# Side-chain preferences of a minibinder for a streptococcal DUF3642 protein

A loop phenylalanine, set among charged residues and near a tyrosine, marks the site studied here on a DUF3642 domain-containing protein from Streptococcus.

Target sequence: MFNVAPQLFLDGTYVLERFDEVKTLTIKDGTDQLETKKYDEKIDIDSVKVNVDKQIILIGDDMKTYQLDGNQLTLTEGDGSQDIYTKQ

Starting minibinder, 89 residues: SIIKAAFREVRAILREFVRSGADTREAMRETAERIIAVFERFKATGNERQQEQFRELIEEVERALEESGSARAFLKRLRVVFQRYWDAN

This is the structural model for those sequences.
Amino acid sequence: MFNVAPQLFLDGTYVLERFDEVKTLTIKDGTDQLETKKYDEKIDIDSVKVNVDKQIILIGDDMKTYQLDGNQLTLTEGDGSQDIYTKQ
Amino acid sequence: SIIKAAFREVRAILREFVRSGADTREAMRETAERIIAVFERFKATGNERQQEQFRELIEEVERALEESGSARAFLKRLRVVFQRYWDAN
């Protein structure tokens, strides 16, 4: 129950929109992925794996820590740079 | 914001330019003119702050066209400027 409950809080669709890119992070049992569109064309799909106990998310080969605060999911790189997604 | 709405239309213009592969002054000018037309249209409906931002954006597009020696340089400069205004709105 405990591990399922933290995963269920994360389940959803999260969007990061920049001028030229839209990244859509889907966290759903069996279909975790990050889709990247540039100039409204899909250019990439990355696998996503979440470790709730360590609060780590692996996107492709890139390991990031995450923090969910309300509807904002912040992914932090090893160098401290951050991407902030908004839950849909 | 109407700034972001304008940028979403600009994405389509830039997609066409990138897909064309054109690297000529004519193609860059045509693209700049289309982008400016979008900004002018949205500017007409904006408040004072938004009108000033669109005026600045139009100037930045004109400067990017004038100062860039290639399509790559033109696109790179536009991306930097447009992201800054995107982030501010």

All structures and effects on binding are computational predictions, and none is measured.

In the starting complex, that phenylalanine, target F19, lies against binder F7, V10 and L14 on helix 1 and F82 and W86 on helix 4. Binder arginines form salt bridges with target E17, D20, D40 and E41. Each step modifies the running best and is compared with it. Residues below belong to the binder unless assigned to the target.

Step 1. R15G, F17L and W86M together intensify predicted engagement of the target. G15 only grazes target Y39 and gives up the arginine's salt bridge to target D40, but V18 now packs on that tyrosine and R19 hydrogen-bonds to its backbone. M86 still covers target R18 and F19 while releasing target E17, and position 17 makes no steady contact before or after. Smaller side chains may let the helices settle differently, though no single substitution can be credited. All three are carried forward.

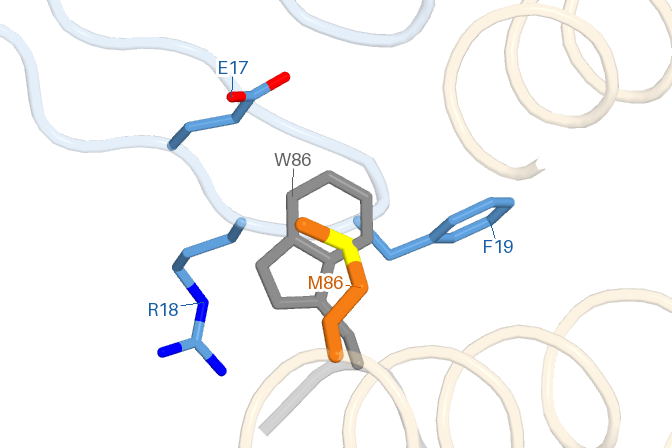
W86M beside target E17, R18 and F19, with the old side chain gray, the new one orange and target residues blue. Dashes in these pictures mark polar contacts in a single prediction; a bond that most other predictions lack is treated as absent in the text.

Step 2. The V10A, R11D, M86Y variant is expected to bind far more weakly than the running best. It cannot be placed reliably on the target and is dropped. V10 and M86 ordinarily touch target F19, while R11 pairs with target E17 and D40 and hydrogen-bonds to the backbone of target R18 and F19. An aspartate between those acids is plausibly repelled, although the other substitutions may contribute.

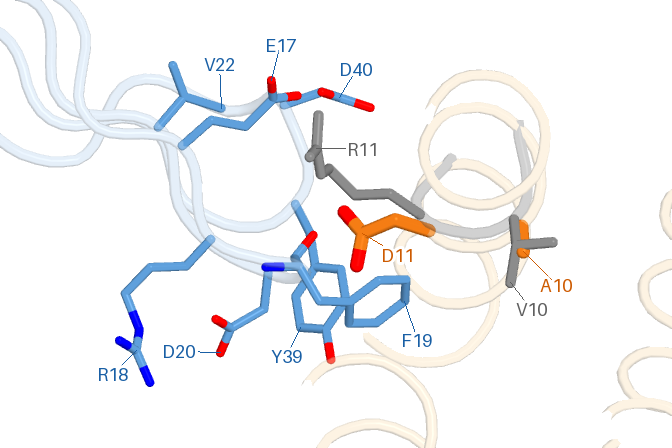
R11D and V10A overlaid on the earlier pose, with target E17, R18, F19, Y39 and D40 among the residues drawn.

Step 3. For F7D with R8K, the computed effect is strongly unfavorable. No dependable binding arrangement emerges, and neither is kept. Aspartate puts a charge where F7 meets the ring of target F19, and lysine, though positive, may not reproduce the salt bridge from R8 to target E17.

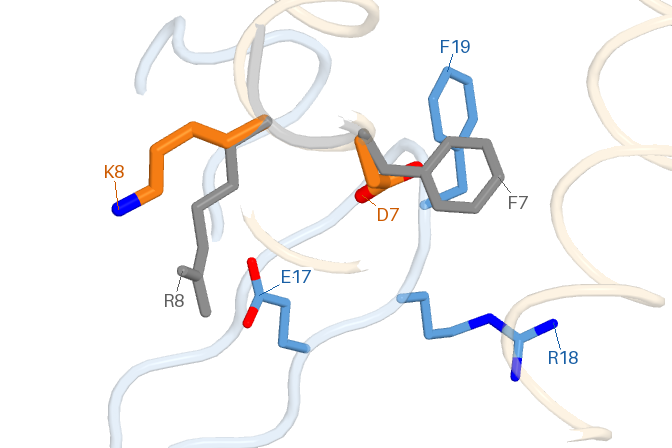
F7D and R8K overlaid on the earlier pose, near target E17, R18 and F19.

Step 4. With A22E, E62R and M86Y, the modelled complex seems more loosely bound. Positions 22, in a loop, and 62, on helix 3, make no lasting contact. Y86 keeps the methionine's partners and adds a hydrogen bond to target E17, and R79 gains a salt bridge to target D20. However, R8 loses its bridge to target E17, suggesting that the tyrosine competes for that acid. The running best stands.

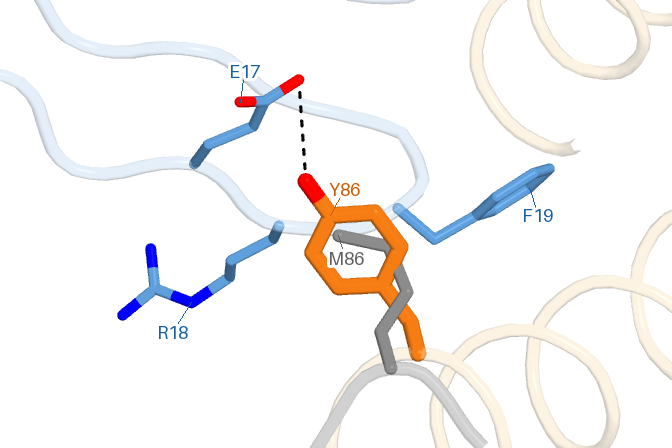
M86Y with target E17, R18 and F19.

Step 5. With R19E, R79K and Q83I included, the binder is predicted to fall far short of the running best. Its placement becomes uncertain, and it is discarded. R19E brings a negative charge near target D40 and E41, and R79K alters the side chain resting on target D20. Isoleucine also lacks the amide with which Q83 presumably hydrogen-bonds to the backbone of target F19. Any of these could matter.

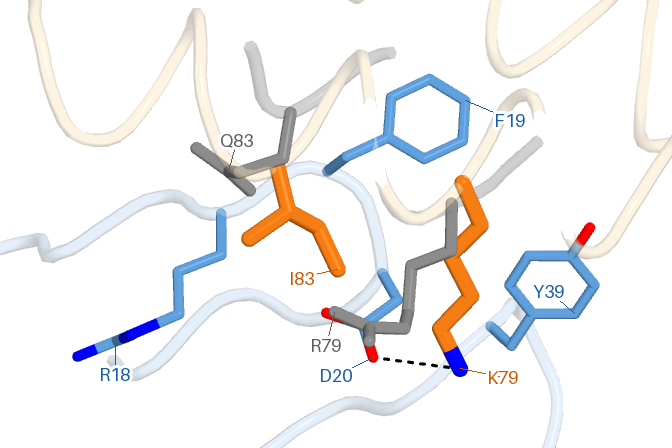
R79K and Q83I with target R18, F19, D20 and Y39.

Step 6. The outcome of R8A is a loss of predicted engagement. Alanine cannot form the salt bridge to target E17. R11, a helical turn away, also loses its bridge to that acid, its hydrogen bond to the target R18 backbone and its packing on target D40. R8 thus appears to steady its neighbor, and a new bridge from R79 to target D20 does not compensate. Arginine stays.

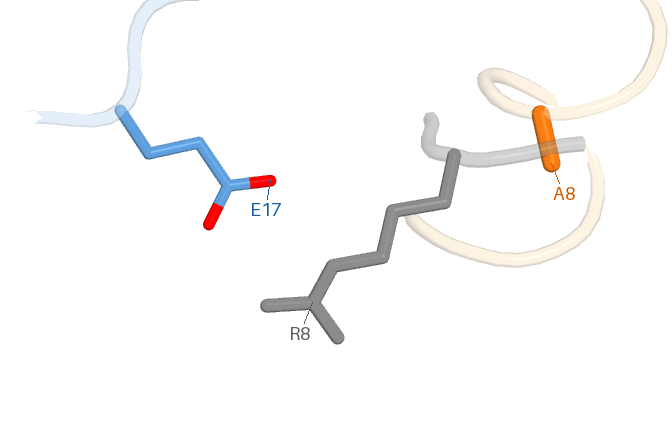
R8A opposite target E17.

Step 7. F7H with R19P sharply reduces modelled engagement. No reliable complex results, and both are rejected. Histidine offers target F19 a more polar partner, while proline may distort helix 1 where R19 hydrogen-bonds to the backbone of target Y39.

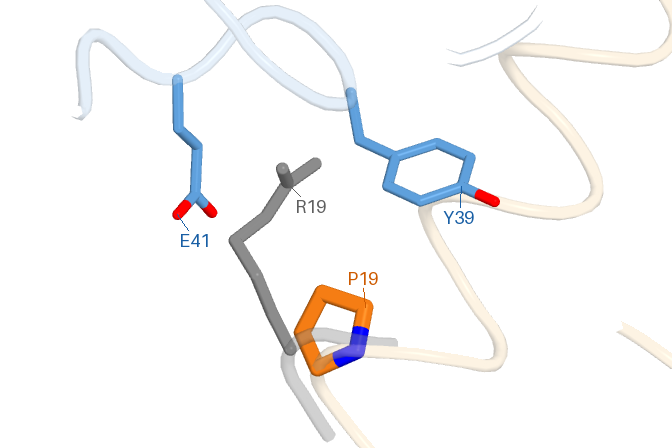
R19P near target Y39 and E41.

Step 8. The K4T, V18K variant is expected to bind more strongly than the running best. On helix 1, T4 brushes target E17, whereas K4 has no steady partner, and K18 packs on target Y39 as the valine does. A long, positive side chain may suit a tyrosine with acidic neighbors, but the contacts change too little to explain the gain. Both substitutions are retained.

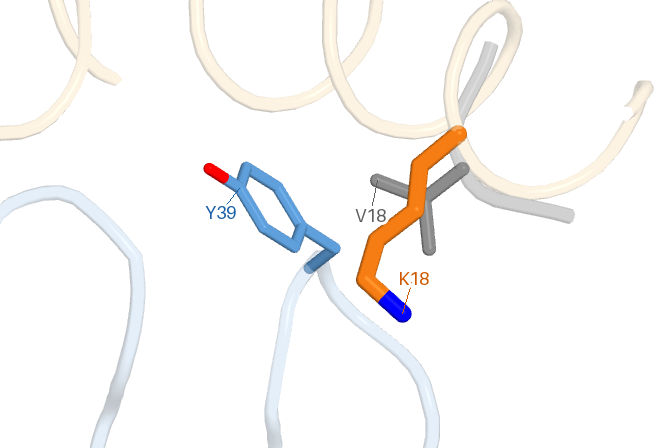
V18K beside target Y39.

Step 9. For L14M, R79N and Q83W, the predicted effect is strongly unfavorable. All three original residues touch target F19, but the variant sits elsewhere. M14 has no stable contact, N79 meets target M63, and W83 lies on a patch including target V50, I56 and L58. The move probably reflects disruption of the original fit, and the variant is set aside.

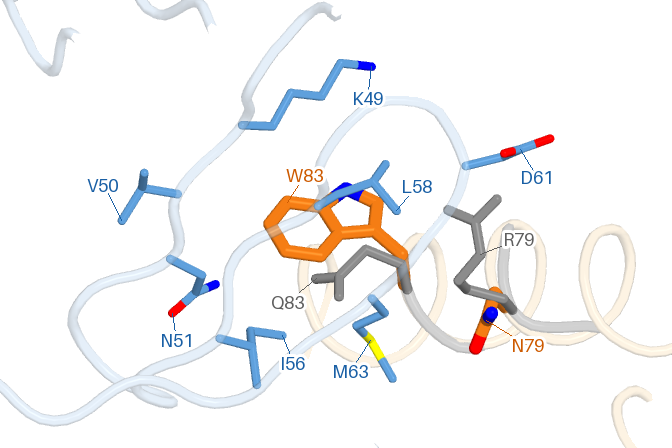
Q83W and R79N near target V50, I56, L58 and M63, with the old binder overlaid on the new pose.

Step 10. With F7L, the modelled complex seems more tightly bound. Leucine packs on target F19 as phenylalanine does, so this contact needs no aromatic ring. R79 ceases to touch target F19. A smaller hydrophobic side chain may fit more comfortably, although the contacts do not establish why. L7 joins the running best.

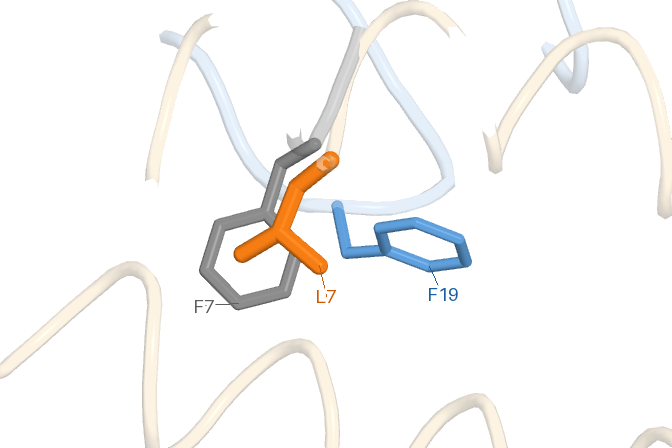
F7L against target F19.

Step 11. Carrying R8H, the binder is predicted to underperform the running best. Histidine packs on and hydrogen-bonds to target E17 but forms no salt bridge. Packing of V10 on target F19 and of R19 on target E41 also lapses. Together with R8A, this suggests that the charge and reach of arginine matter, and R8 remains.

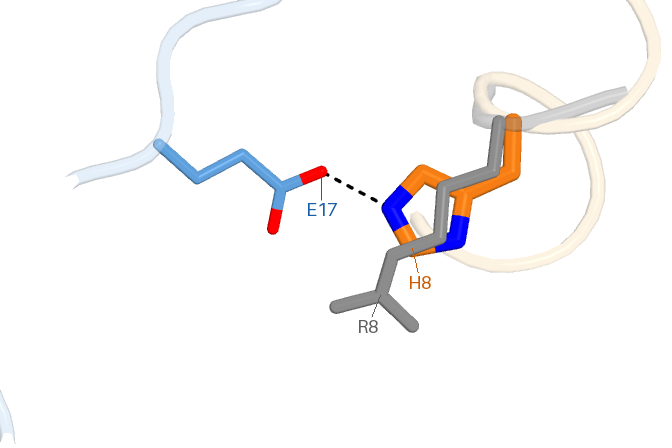
R8H opposite target E17.

Step 12. The outcome of L7I, V10I and R79V is a large loss of computed engagement. Both isoleucines still touch target F19, position 79 leaves target D20 to join them, and R19 stops packing on target E41. These modest changes do not readily explain so large a loss, though β-branched side chains may crowd the ring or suit the helices poorly. None is adopted.

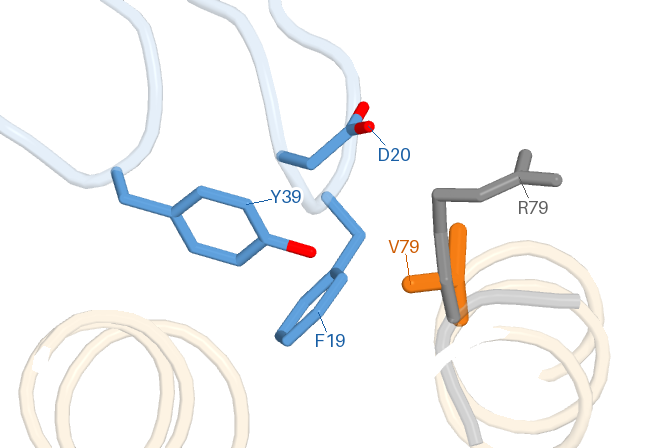
R79V with target F19, D20 and Y39.

Step 13. With L7G, R8S and F82L, predicted engagement wanes steeply. The variant has no well-defined position on the target and is dropped. Likely contributors are a thinner hydrophobic lining for target F19 at positions 7 and 82 and removal of the charge that R8 presents to target E17.

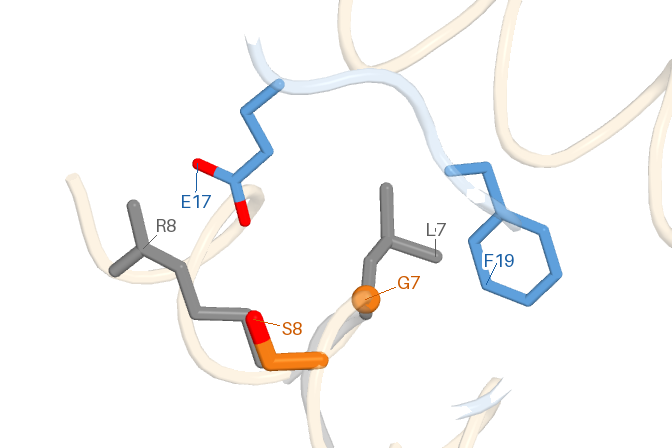
R8S and L7G overlaid on the earlier pose, with target E17 and F19.

Step 14. The R19M, M86E variant is expected to bind much more weakly than the running best. Its docking is unresolved, and it is not kept. Methionine cannot replace the salt bridge from R19 to target E41. Glutamate at 86 might pair with target R18, but it also puts a charge beside the nonpolar ring of target F19.

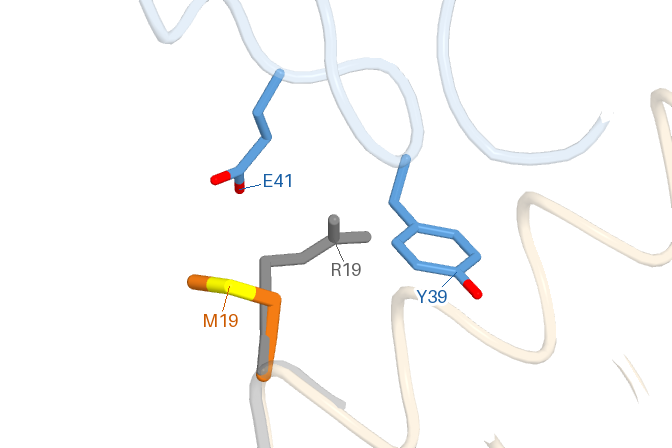
R19M overlaid on the earlier pose, near target Y39 and E41.

Step 15. For Q51R, the computed effect on binding is essentially neutral. Neither side chain at this helix 3 position touches the target steadily, which probably explains the indifference. Q51 stays.

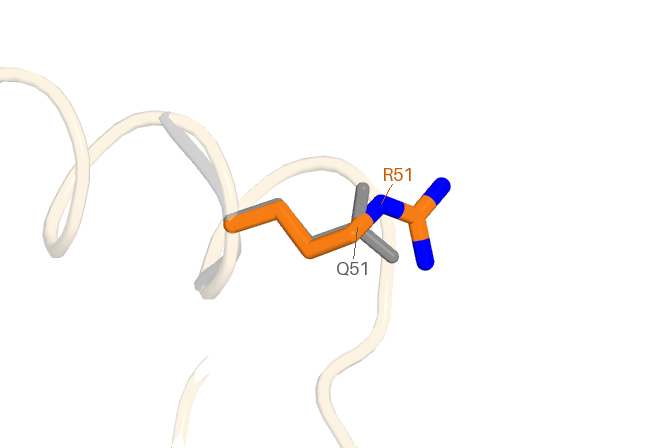
Q51R, with no target residue near enough to draw.

Step 16. With R79Y and F82V, the modelled complex seems far more loosely bound. No trustworthy placement is found, and the running best stands. Tyrosine removes a positive charge beside target D20, and valine may be too short to reach target F19 as F82 does. Their effects cannot be separated.

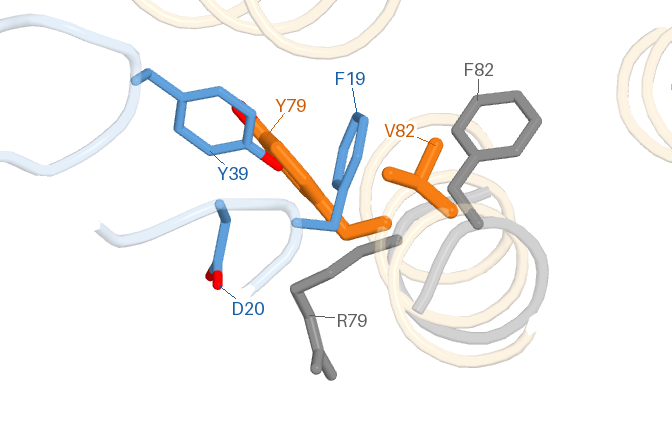
R79Y and F82V overlaid on the earlier pose, with target F19, D20 and Y39.

Step 17. With G15R, E66R and M86W included, the binder is predicted to trail the running best by a wide margin. The restored R15 packs on target Y39, W86 regains its hydrogen bond to the target E17 backbone, and position 66 on helix 3 remains without a steady partner. K18 now touches target D40, but R11 loses both its packing and its salt bridge there, and V10 leaves target F19. The bulkier residues may displace more useful contacts. All three are rejected.

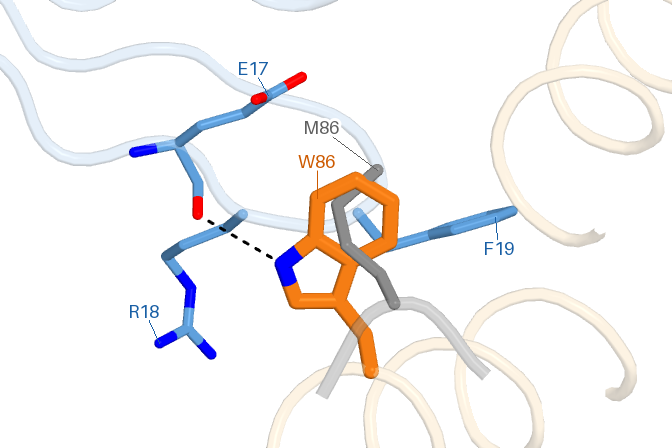
M86W with target E17, R18 and F19.

Step 18. The outcome of K18R is no appreciable change in predicted engagement. Arginine packs on target Y39 as lysine does. R19 loses its packing and salt bridge with target E41, which suggests that this pairing is dispensable here. K18 is kept.

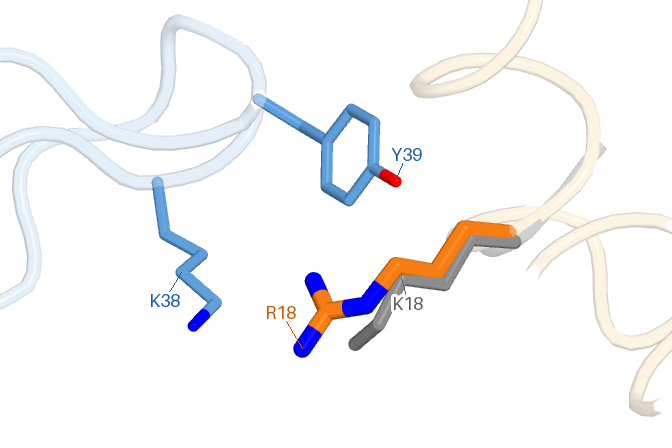
K18R beside target K38 and Y39.

The overall best design is that of step 10, which carries K4T, F7L, R15G, F17L, V18K and W86M. Its interface is modelled with confidence, and it is predicted to bind far better than the starting design.

Final sequence: SIITAALREVRAILGELKRSGADTREAMRETAERIIAVFERFKATGNERQQEQFRELIEEVERALEESGSARAFLKRLRVVFQRYMDAN

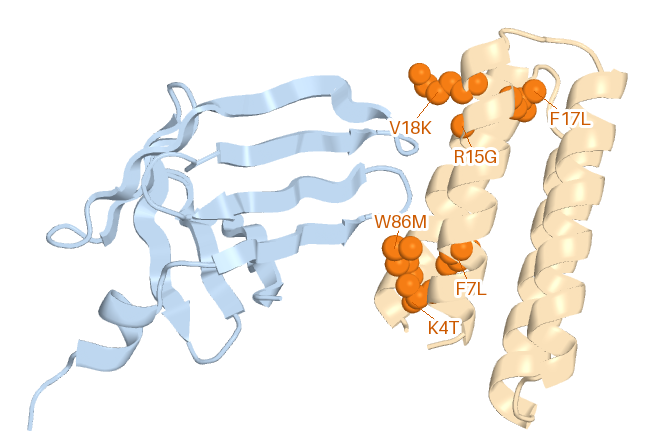
The final complex, with the target pale blue, the binder pale orange and side chains that differ from the start as orange spheres.

The predictions favor a hydrophobic pocket for target F19, built from L7, V10, L14, F82 and M86, with Q83 hydrogen-bonding to the target backbone and R79 resting on target D20. Leucine in place of phenylalanine at position 7 is the only gain traced to a single substitution. Around the pocket, they favor long, positive side chains: R8 for target E17, R11 for target E17 and D40, lysine or arginine at 18 against target Y39, and R19 at that tyrosine's backbone.

The clearest change to avoid is one that removes the R8 salt bridge. On the less direct evidence of combined substitutions, the predictions also disfavor acidic residues at 7, 11, 19 and 86, proline at 19, a pocket thinned by glycine, alanine or a smaller residue at 82, added β-branching around target F19, and greater bulk at 15, 83 and 86.